Editing a nanobody against a Sandaracinus DUF1573 domain

The surface covered by this nanobody was mostly beta strand, with exposed methionine, leucine and proline side chains flanked by arginines and a short helix to one side. It belongs to a DUF1573 domain-containing protein from Sandaracinus amylolyticus. All structures and outcomes here were predicted by a structural model, and none was verified by experiment.

Target sequence: MKGMHRRAALLTVLALSLSASIAHADLVPSPPPLLTIRGQDSMVTTNTGAPTHAFFTLHNGGSVPVQVRIEALVCLLPNMRLPLTVRAVLVDSRDAGRTIAVAPGQDVPIEVLFDGLSEEAARGSSWSFELRADVRGERDGRVHATSTVRRGIRHPIRHAR

Starting nanobody: QVQLQESGGGLVQPGGSLRLSCAASGSLSSDSVMGWYRQVPGKERELVATINDGGNAVFADSARGRFTISRGNAKNTVYLQMNNLKPEDTAVYYCWSFDFVVSWVRTWGQGTQVTVSS

Predicted starting complex, target first:
Amino acid sequence: MKGMHRRAALLTVLALSLSASIAHADLVPSPPPLLTIRGQDSMVTTNTGAPTHAFFTLHNGGSVPVQVRIEALVCLLPNMRLPLTVRAVLVDSRDAGRTIAVAPGQDVPIEVLFDGLSEEAARGSSWSFELRADVRGERDGRVHATSTVRRGIRHPIRHAR
Amino acid sequence: QVQLQESGGGLVQPGGSLRLSCAASGSLSSDSVMGWYRQVPGKERELVATINDGGNAVFADSARGRFTISRGNAKNTVYLQMNNLKPEDTAVYYCWSFDFVVSWVRTWGQGTQVTVSS
Repeated sequence: MKGMHRRAALLTVLALSLSASIAHADLVPSPPPLLTIRGQDSMVTTNTGAPTHAFFTLHNGGSVPVQVRIEALVCLLPNMRLPLTVRAVLVDSRDAGRTIAVAPGQDVPIEVLFDGLSEEAARGSSWSFELRADVRGERDGRVHATSTVRRGIRHPIRHAR
Repeated sequence: QVQLQESGGGLVQPGGSLRLSCAASGSLSSDSVMGWYRQVPGKERELVATINDGGNAVFADSARGRFTISRGNAKNTVYLQMNNLKPEDTAVYYCWSFDFVVSWVRTWGQGTQVTVSS
């Protein structure tokens, strides 16, 4: 009887461990896309006005070409995430539209032009922008990253007599 | 997926008031924003006001103090009360929504005309 009880307890423990493993696997999110976005910090050199551009780099860490659709740009305010209107996405200073192809291992710097930053938010000296995109390719999914724009220190005026 | 229906636009004299309404059909999560943009012919759309699920709002400077925004979250409805209207408030007013959980795509209504005659 001793061996039967110990073996039955072992089987019960294994069954519970298997069930927990299955339940745990069900809670594990799908793997993220192999395309990543990195925010590029930047500066505006004007003393007034809102930033109108935010900068990011798309990196395809996968082995096949992917399509990246720019879905949203959001300004991160203390009490609100403010969705902005994307006017254009520039690659090499040209409007690339909202869907950008990224080859395996490629880095694609992008410049996102936008409207809709409120005048209140534009009075600051530092702004955080979250880019949200949808990736179609090797592993489909959504990706996001944050870029910071800061108002720069004014250059000394040595030529403006 | 979400469809927006504006109402309440029309013709009003300077100094008058209008109340715009926008109802969302379909599901918006508790982590969403709604608001209003406007477009004057020949100009780009500009933010008027936006409100999140917690009732925090952001306004354009031209609207602050004259306009208020409120949200009936149980009905997925946003309201823009516009007081002391001026001729420069003449525009097509667009309701919009953005859901941070379900969709990362801003949804626009068809617009409602507001005309402030001088």

Numbering runs sequentially along each chain, with no antibody scheme. Edits were always made in the nanobody, and each mutant was compared with the parent, meaning the best design up to that point.

Mutant 1. The edit p.Asp31Leu replaced a CDR1 aspartate that formed a salt bridge with target Arg81. The mutant scored below the parent, and its pose was too uncertain to read contacts from. Leucine cannot pair with arginine's positive charge, so losing the bridge was the likely cost.

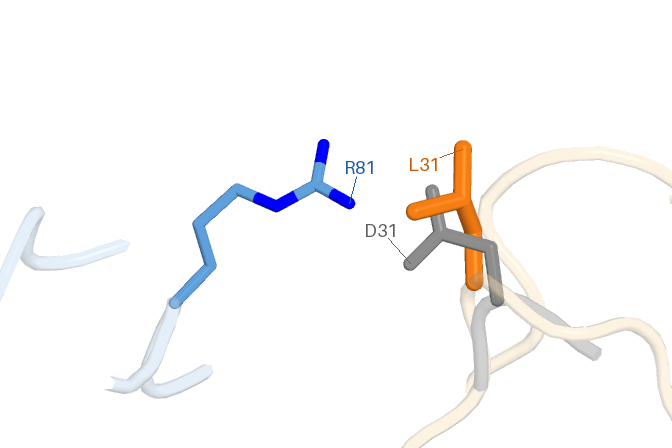
The edit p.Asp31Leu near target Arg81, laid onto the parent's pose, with the old side chain gray, the new one orange and target residues blue. Throughout, dashed lines are the polar contacts of just the one model drawn; the discussion ignores those that don't recur across predictions.

Mutant 2. Also in CDR1, p.Val33Phe enlarged a side chain that rested against target Pro83. This was predicted to be damaging, and no reliable binding mode emerged. Nanobody Trp96, Phe98 and Phe100 already surrounded that proline, so there may have been no room for another ring.

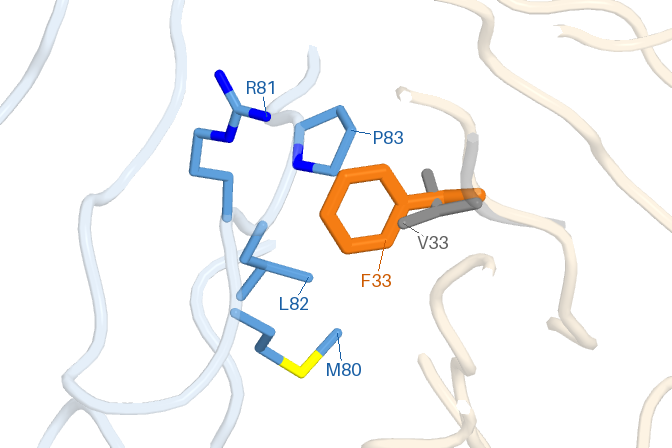
The edit p.Val33Phe with target Met80, Arg81, Leu82 and Pro83.

Mutant 3. Here p.Asn52Thr was combined with p.Phe100Gln. Asn52 in CDR2 had hydrogen-bonded to the backbone of target Asn79 and touched Met80, while Phe100 in CDR3 lay against target Val74, Arg81 and Pro83. The pair underperformed in silico, leaving the placement uncertain. Threonine may have been too short for the hydrogen bond, or glutamine too polar for the hydrophobic patch.

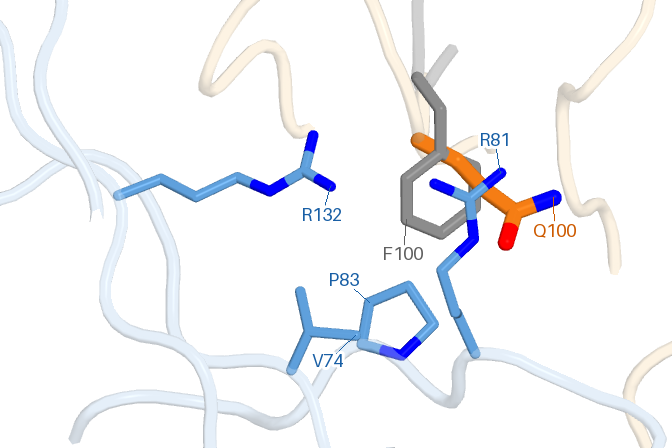
The edit p.Phe100Gln, laid onto the parent's pose, with target Val74, Arg81, Pro83 and Arg132.

Mutant 4. This time p.Phe100Gln came with p.Phe98Gly, which removed the CDR3 ring covering target Ala72 and Pro83. The modelled interface deteriorated, and the model offered no trustworthy pose. Losing both rings probably stripped much of the nonpolar cover from Pro83, although the separate costs were unknown.

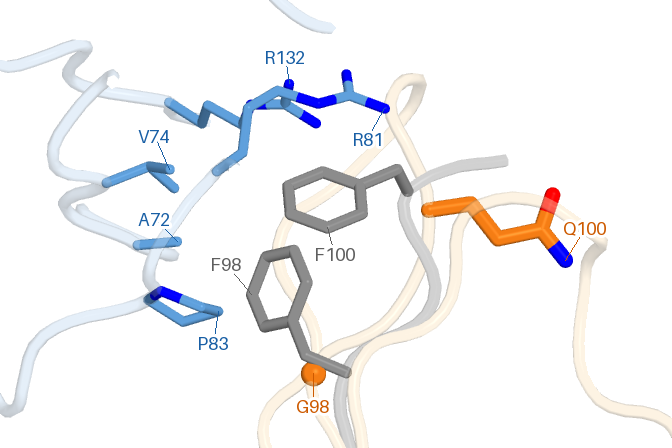
The edits p.Phe98Gly and p.Phe100Gln, laid onto the parent's pose, with target Ala72, Val74, Arg81, Pro83 and Arg132.

Mutant 5. The edit p.Arg106Phe changed a CDR3 arginine that touched target Pro83 and hydrogen-bonded to the backbone of Pro83 and Leu84. The modelled interaction got much stronger, and this mutant became the parent. Phe106 sat against both residues, and nanobody Trp104 reached target Ala72, though Phe100 lost touch with Pro83. A rigid nonpolar ring probably suited this patch better than a flexible charged group that is costly to take out of water.

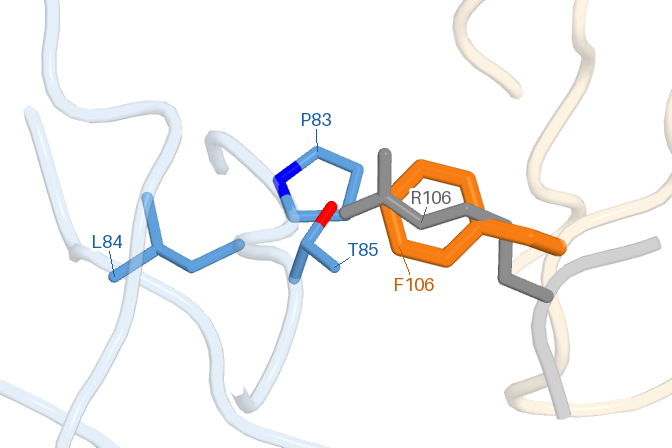
The edit p.Arg106Phe with target Pro83, Leu84 and Thr85.

Mutant 6. Next came p.Val102Arg and p.Val105Gly, at CDR3 positions with no consistent target contact. Together they scored above the parent and were carried forward. Neither new residue engaged the target steadily. Elsewhere, nanobody Phe100 returned to Pro83 and the Phe59 backbone hydrogen-bonded to target Ser118, while nanobody Asp61 lost a salt bridge with target Arg123. The benefit may have come indirectly through loop shape and could not be assigned to either edit.

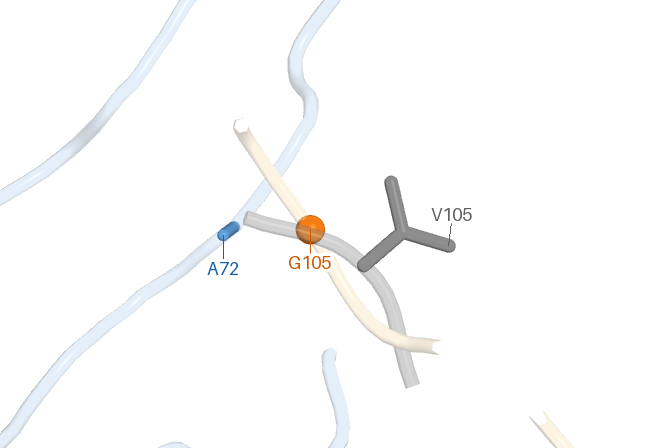
The edit p.Val105Gly with target Ala72.

Mutant 7. In CDR2, p.Thr50Tyr was paired with p.Asn56His. Thr50 had nestled against target Met80 and Leu82, and Asn56 against Asn79. The modelled interface deteriorated sharply. Tyr50 kept the same partners and His56 moved to Met80, but nanobody Asn52 lost its hydrogen bond to Asn79, Val58 left Met80, and Leu47 left target Gly116. The larger side chains seem to have crowded out their neighbors.

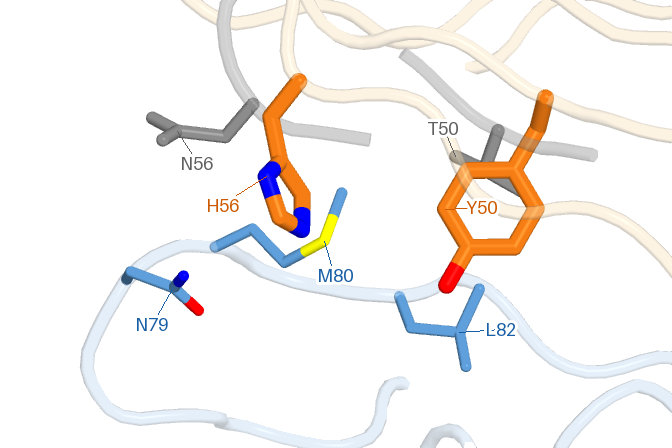
The edits p.Thr50Tyr and p.Asn56His with target Asn79, Met80 and Leu82.

Mutant 8. The edits were p.Val58Thr, at a CDR2 contact with target Met80, and p.Phe100Asn, at the ring spanning Val74, Arg81 and Pro83. This mutant scored far below the parent. Thr58 touched target Met80 and Ser118, while Asn100 hydrogen-bonded to Arg132 and the Arg81 backbone but no longer reached Val74 or Pro83. Nanobody Thr50 also lost Met80. The new hydrogen bonds probably could not repay the lost nonpolar packing, though either edit could have contributed.

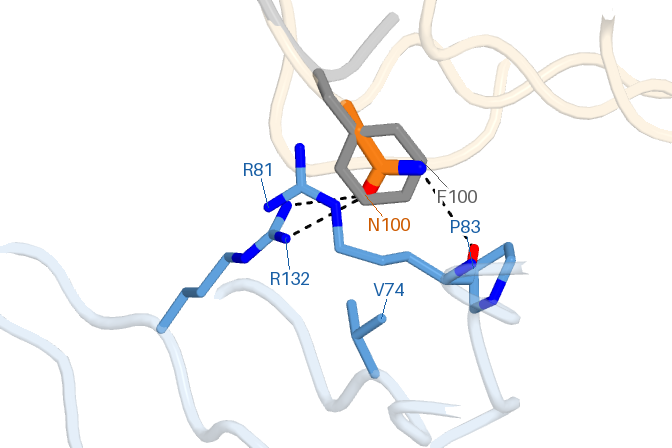
The edit p.Phe100Asn with target Val74, Arg81, Pro83 and Arg132.

Mutant 9. With p.Thr50Trp and p.Phe98Ser, the small residue on target Met80 and Leu82 grew, and the ring on Ala72 and Pro83 shrank. The combination was predicted to be highly damaging, and the nanobody could not be placed with confidence. Crowding at position 50 would fit mutant 7, and lost cover at position 98 would fit mutant 4, but neither was isolated.

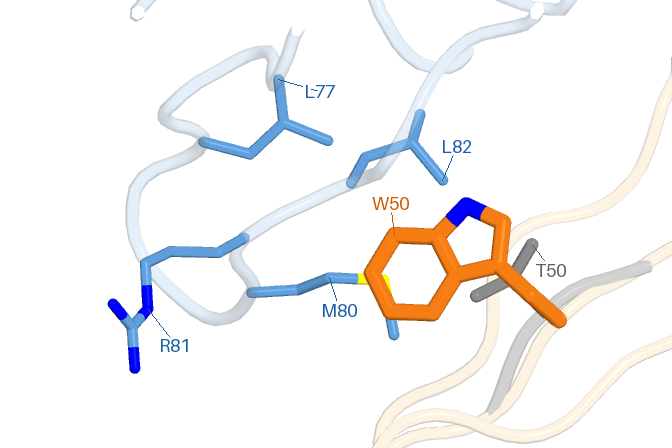
The edit p.Thr50Trp, laid onto the parent's pose, with target Leu77, Met80, Arg81 and Leu82.

Mutant 10. This mutant carried p.Ile51Val, at a CDR2 residue that only grazed target Met80, and p.Val101Leu, at a CDR3 residue with no lasting contact. It outperformed the parent in silico and replaced it. The edited positions engaged the target no more than before. However, nanobody Phe98 now touched target Arg132, the Ser103 backbone hydrogen-bonded to that arginine, and Trp104 reached target His144, while Phe106 left Leu84. CDR3 may have settled more favorably, with the share of each edit unresolved.

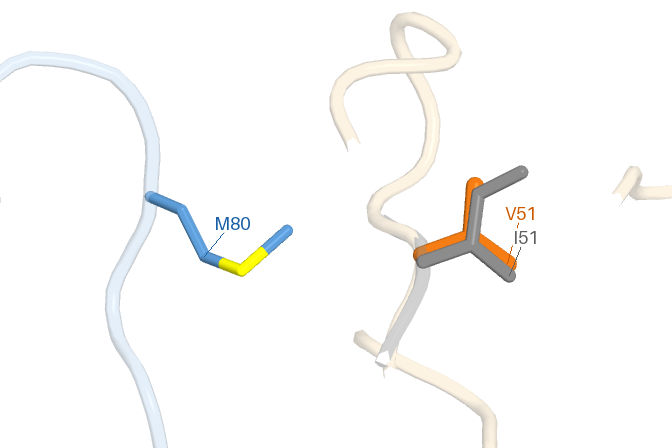
The edit p.Ile51Val with target Met80.

Mutant 11. The edit p.Asp31Tyr removed the salt bridge to target Arg81, and p.Phe100Gln removed the ring lying against Arg81, Val74 and Pro83. The modelled interaction got much weaker, with no dependable pose. Arg81 probably suffered from losing both its charge partner and its aromatic neighbor, in line with earlier mutants at these positions.

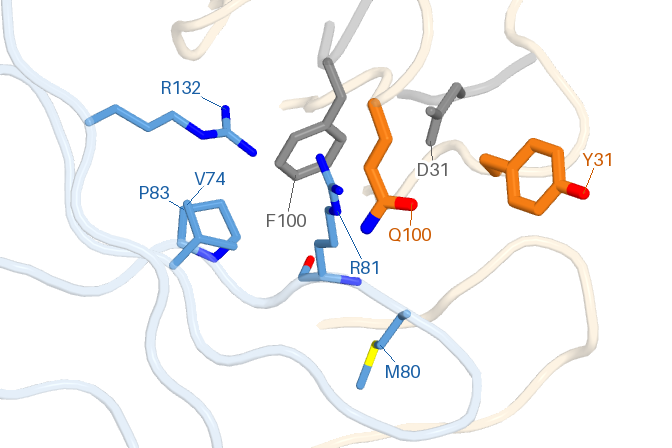
The edits p.Asp31Tyr and p.Phe100Gln with target Val74, Met80, Arg81, Pro83 and Arg132.

Mutant 12. Two reversions came together: p.Leu101Val, at a position without steady contact, and p.Phe106Arg, at the ring on target Pro83. The result scored below the parent. Val101 still had no regular partner, and Arg106 regained its hydrogen bonds to the backbone of Pro83 and Leu84. Given mutant 5, the missing ring was the likelier cause.

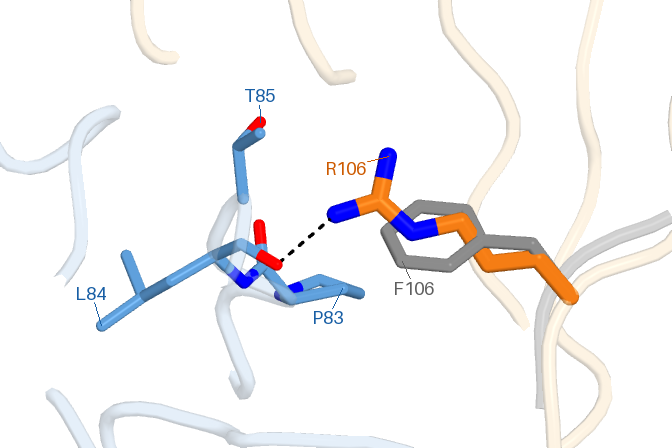
The edit p.Phe106Arg, from the double reversion, with target Pro83, Leu84 and Thr85.

Mutant 13. Here p.Phe106Arg alone took the ring off target Pro83. It underperformed in silico by a wide margin. Arginine again hydrogen-bonded to the target backbone, but nanobody Trp104 lost its hydrogen bond to target Asp134, and nanobody Glu44 came near the like-charged target Asp115. This isolated the preference for phenylalanine over arginine. The contacts did not explain why the drop exceeded that of mutant 12, which cautions against crediting Leu101 on its own.

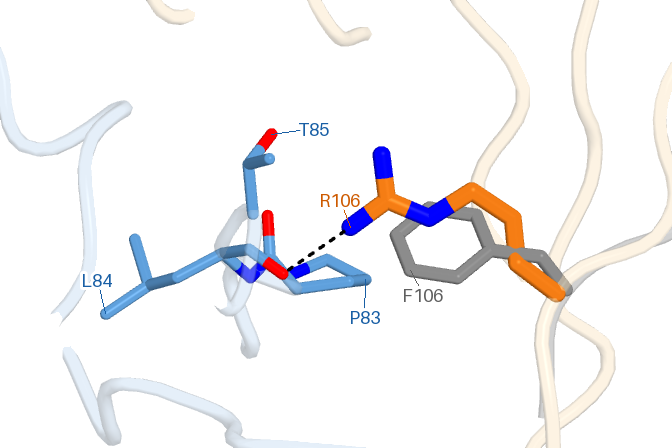
The single edit p.Phe106Arg with target Pro83, Leu84 and Thr85.

Mutant 14. The edit p.Val51Leu lengthened the CDR2 side chain that just brushed target Met80. The modelled interface deteriorated greatly. Leu51 made no steady contact and the pose shifted: nanobody Phe98 and Ser103 let go of target Arg132, and the Arg45 backbone lost its hydrogen bond to target Arg87. Valine and the original isoleucine both branch at the beta carbon, so that shape may help to hold CDR2 in position.

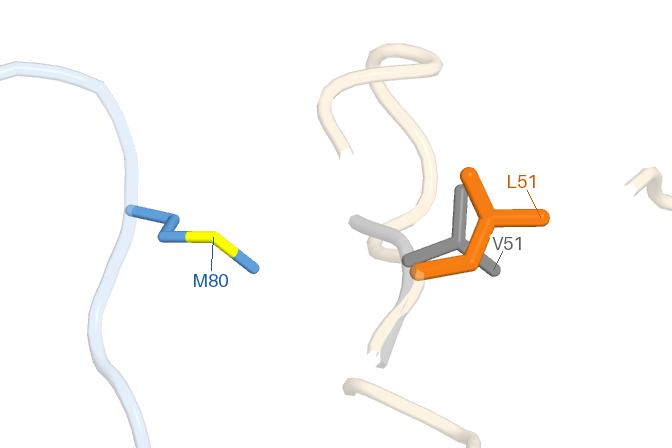
The edit p.Val51Leu with target Met80.

Mutant 15. The edits p.Val33Glu and p.Val58Phe replaced the valines resting on target Pro83 and Met80, respectively. The mutant scored well below the parent, by a large margin, and was dropped. Glu33 hydrogen-bonded to the Arg81 backbone instead of covering Pro83, and Phe58 spread over target Leu77, Met80 and Ala121. Meanwhile, nanobody Thr50 lost Leu82, and Glu44 and Arg45 lost their polar links to target Arg87. Either the charge near the proline or the added bulk may have unseated the framework.

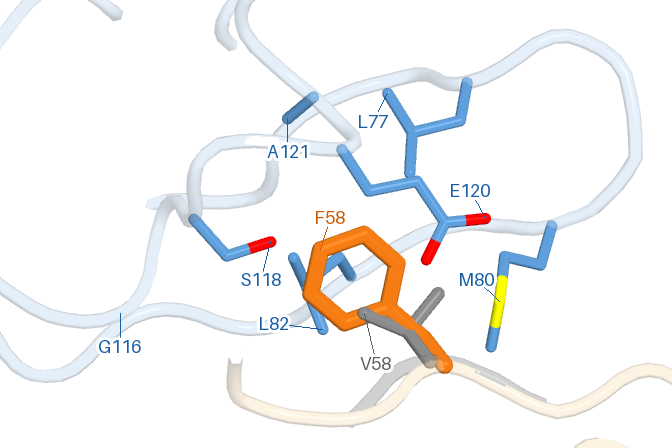
The edit p.Val58Phe with target Leu77, Met80, Leu82, Gly116, Ser118, Glu120 and Ala121.

The best design overall was mutant 10, carrying p.Ile51Val, p.Val101Leu, p.Val102Arg, p.Val105Gly and p.Arg106Phe. It scored far above the starting nanobody, and its interface was predicted with confidence.

Final nanobody: QVQLQESGGGLVQPGGSLRLSCAASGSLSSDSVMGWYRQVPGKERELVATVNDGGNAVFADSARGRFTISRGNAKNTVYLQMNNLKPEDTAVYYCWSFDFLRSWGFTWGQGTQVTVSS

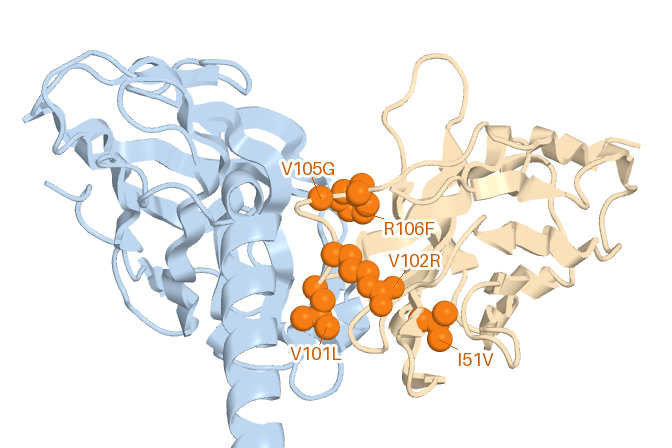
The final complex, with the target pale blue, the nanobody pale orange and side chains that differ from the start as orange spheres.

For this target, the predictions favored nonpolar cover around Pro83, supplied by nanobody Val33, Trp96, Phe98, Phe100 and Phe106. The evidence was clearest at position 106, where a ring beat a hydrogen-bonding arginine. Around target Asn79, Met80 and Leu82 they favored compact nanobody residues: Thr50, Asn52, Asn56 and Val58, supported by a beta-branched residue at 51. Acidic partners suited the flanking arginines, with nanobody Asp31 on Arg81 and the unedited Glu44 on Arg87. Nanobody Trp104, also never edited, extended the interface over target Arg132, Asp134 and His144.

The predictions argued against removing the charge at 31, putting an aromatic at 33 or placing leucine at 51. Polar or tiny replacements at 98 and 100, and bulky ones at 50 and 58, also fared poorly, though only ever alongside another edit. Positions with little direct contact were worth varying, but extra hydrogen bonds did not make up for lost hydrophobic fit.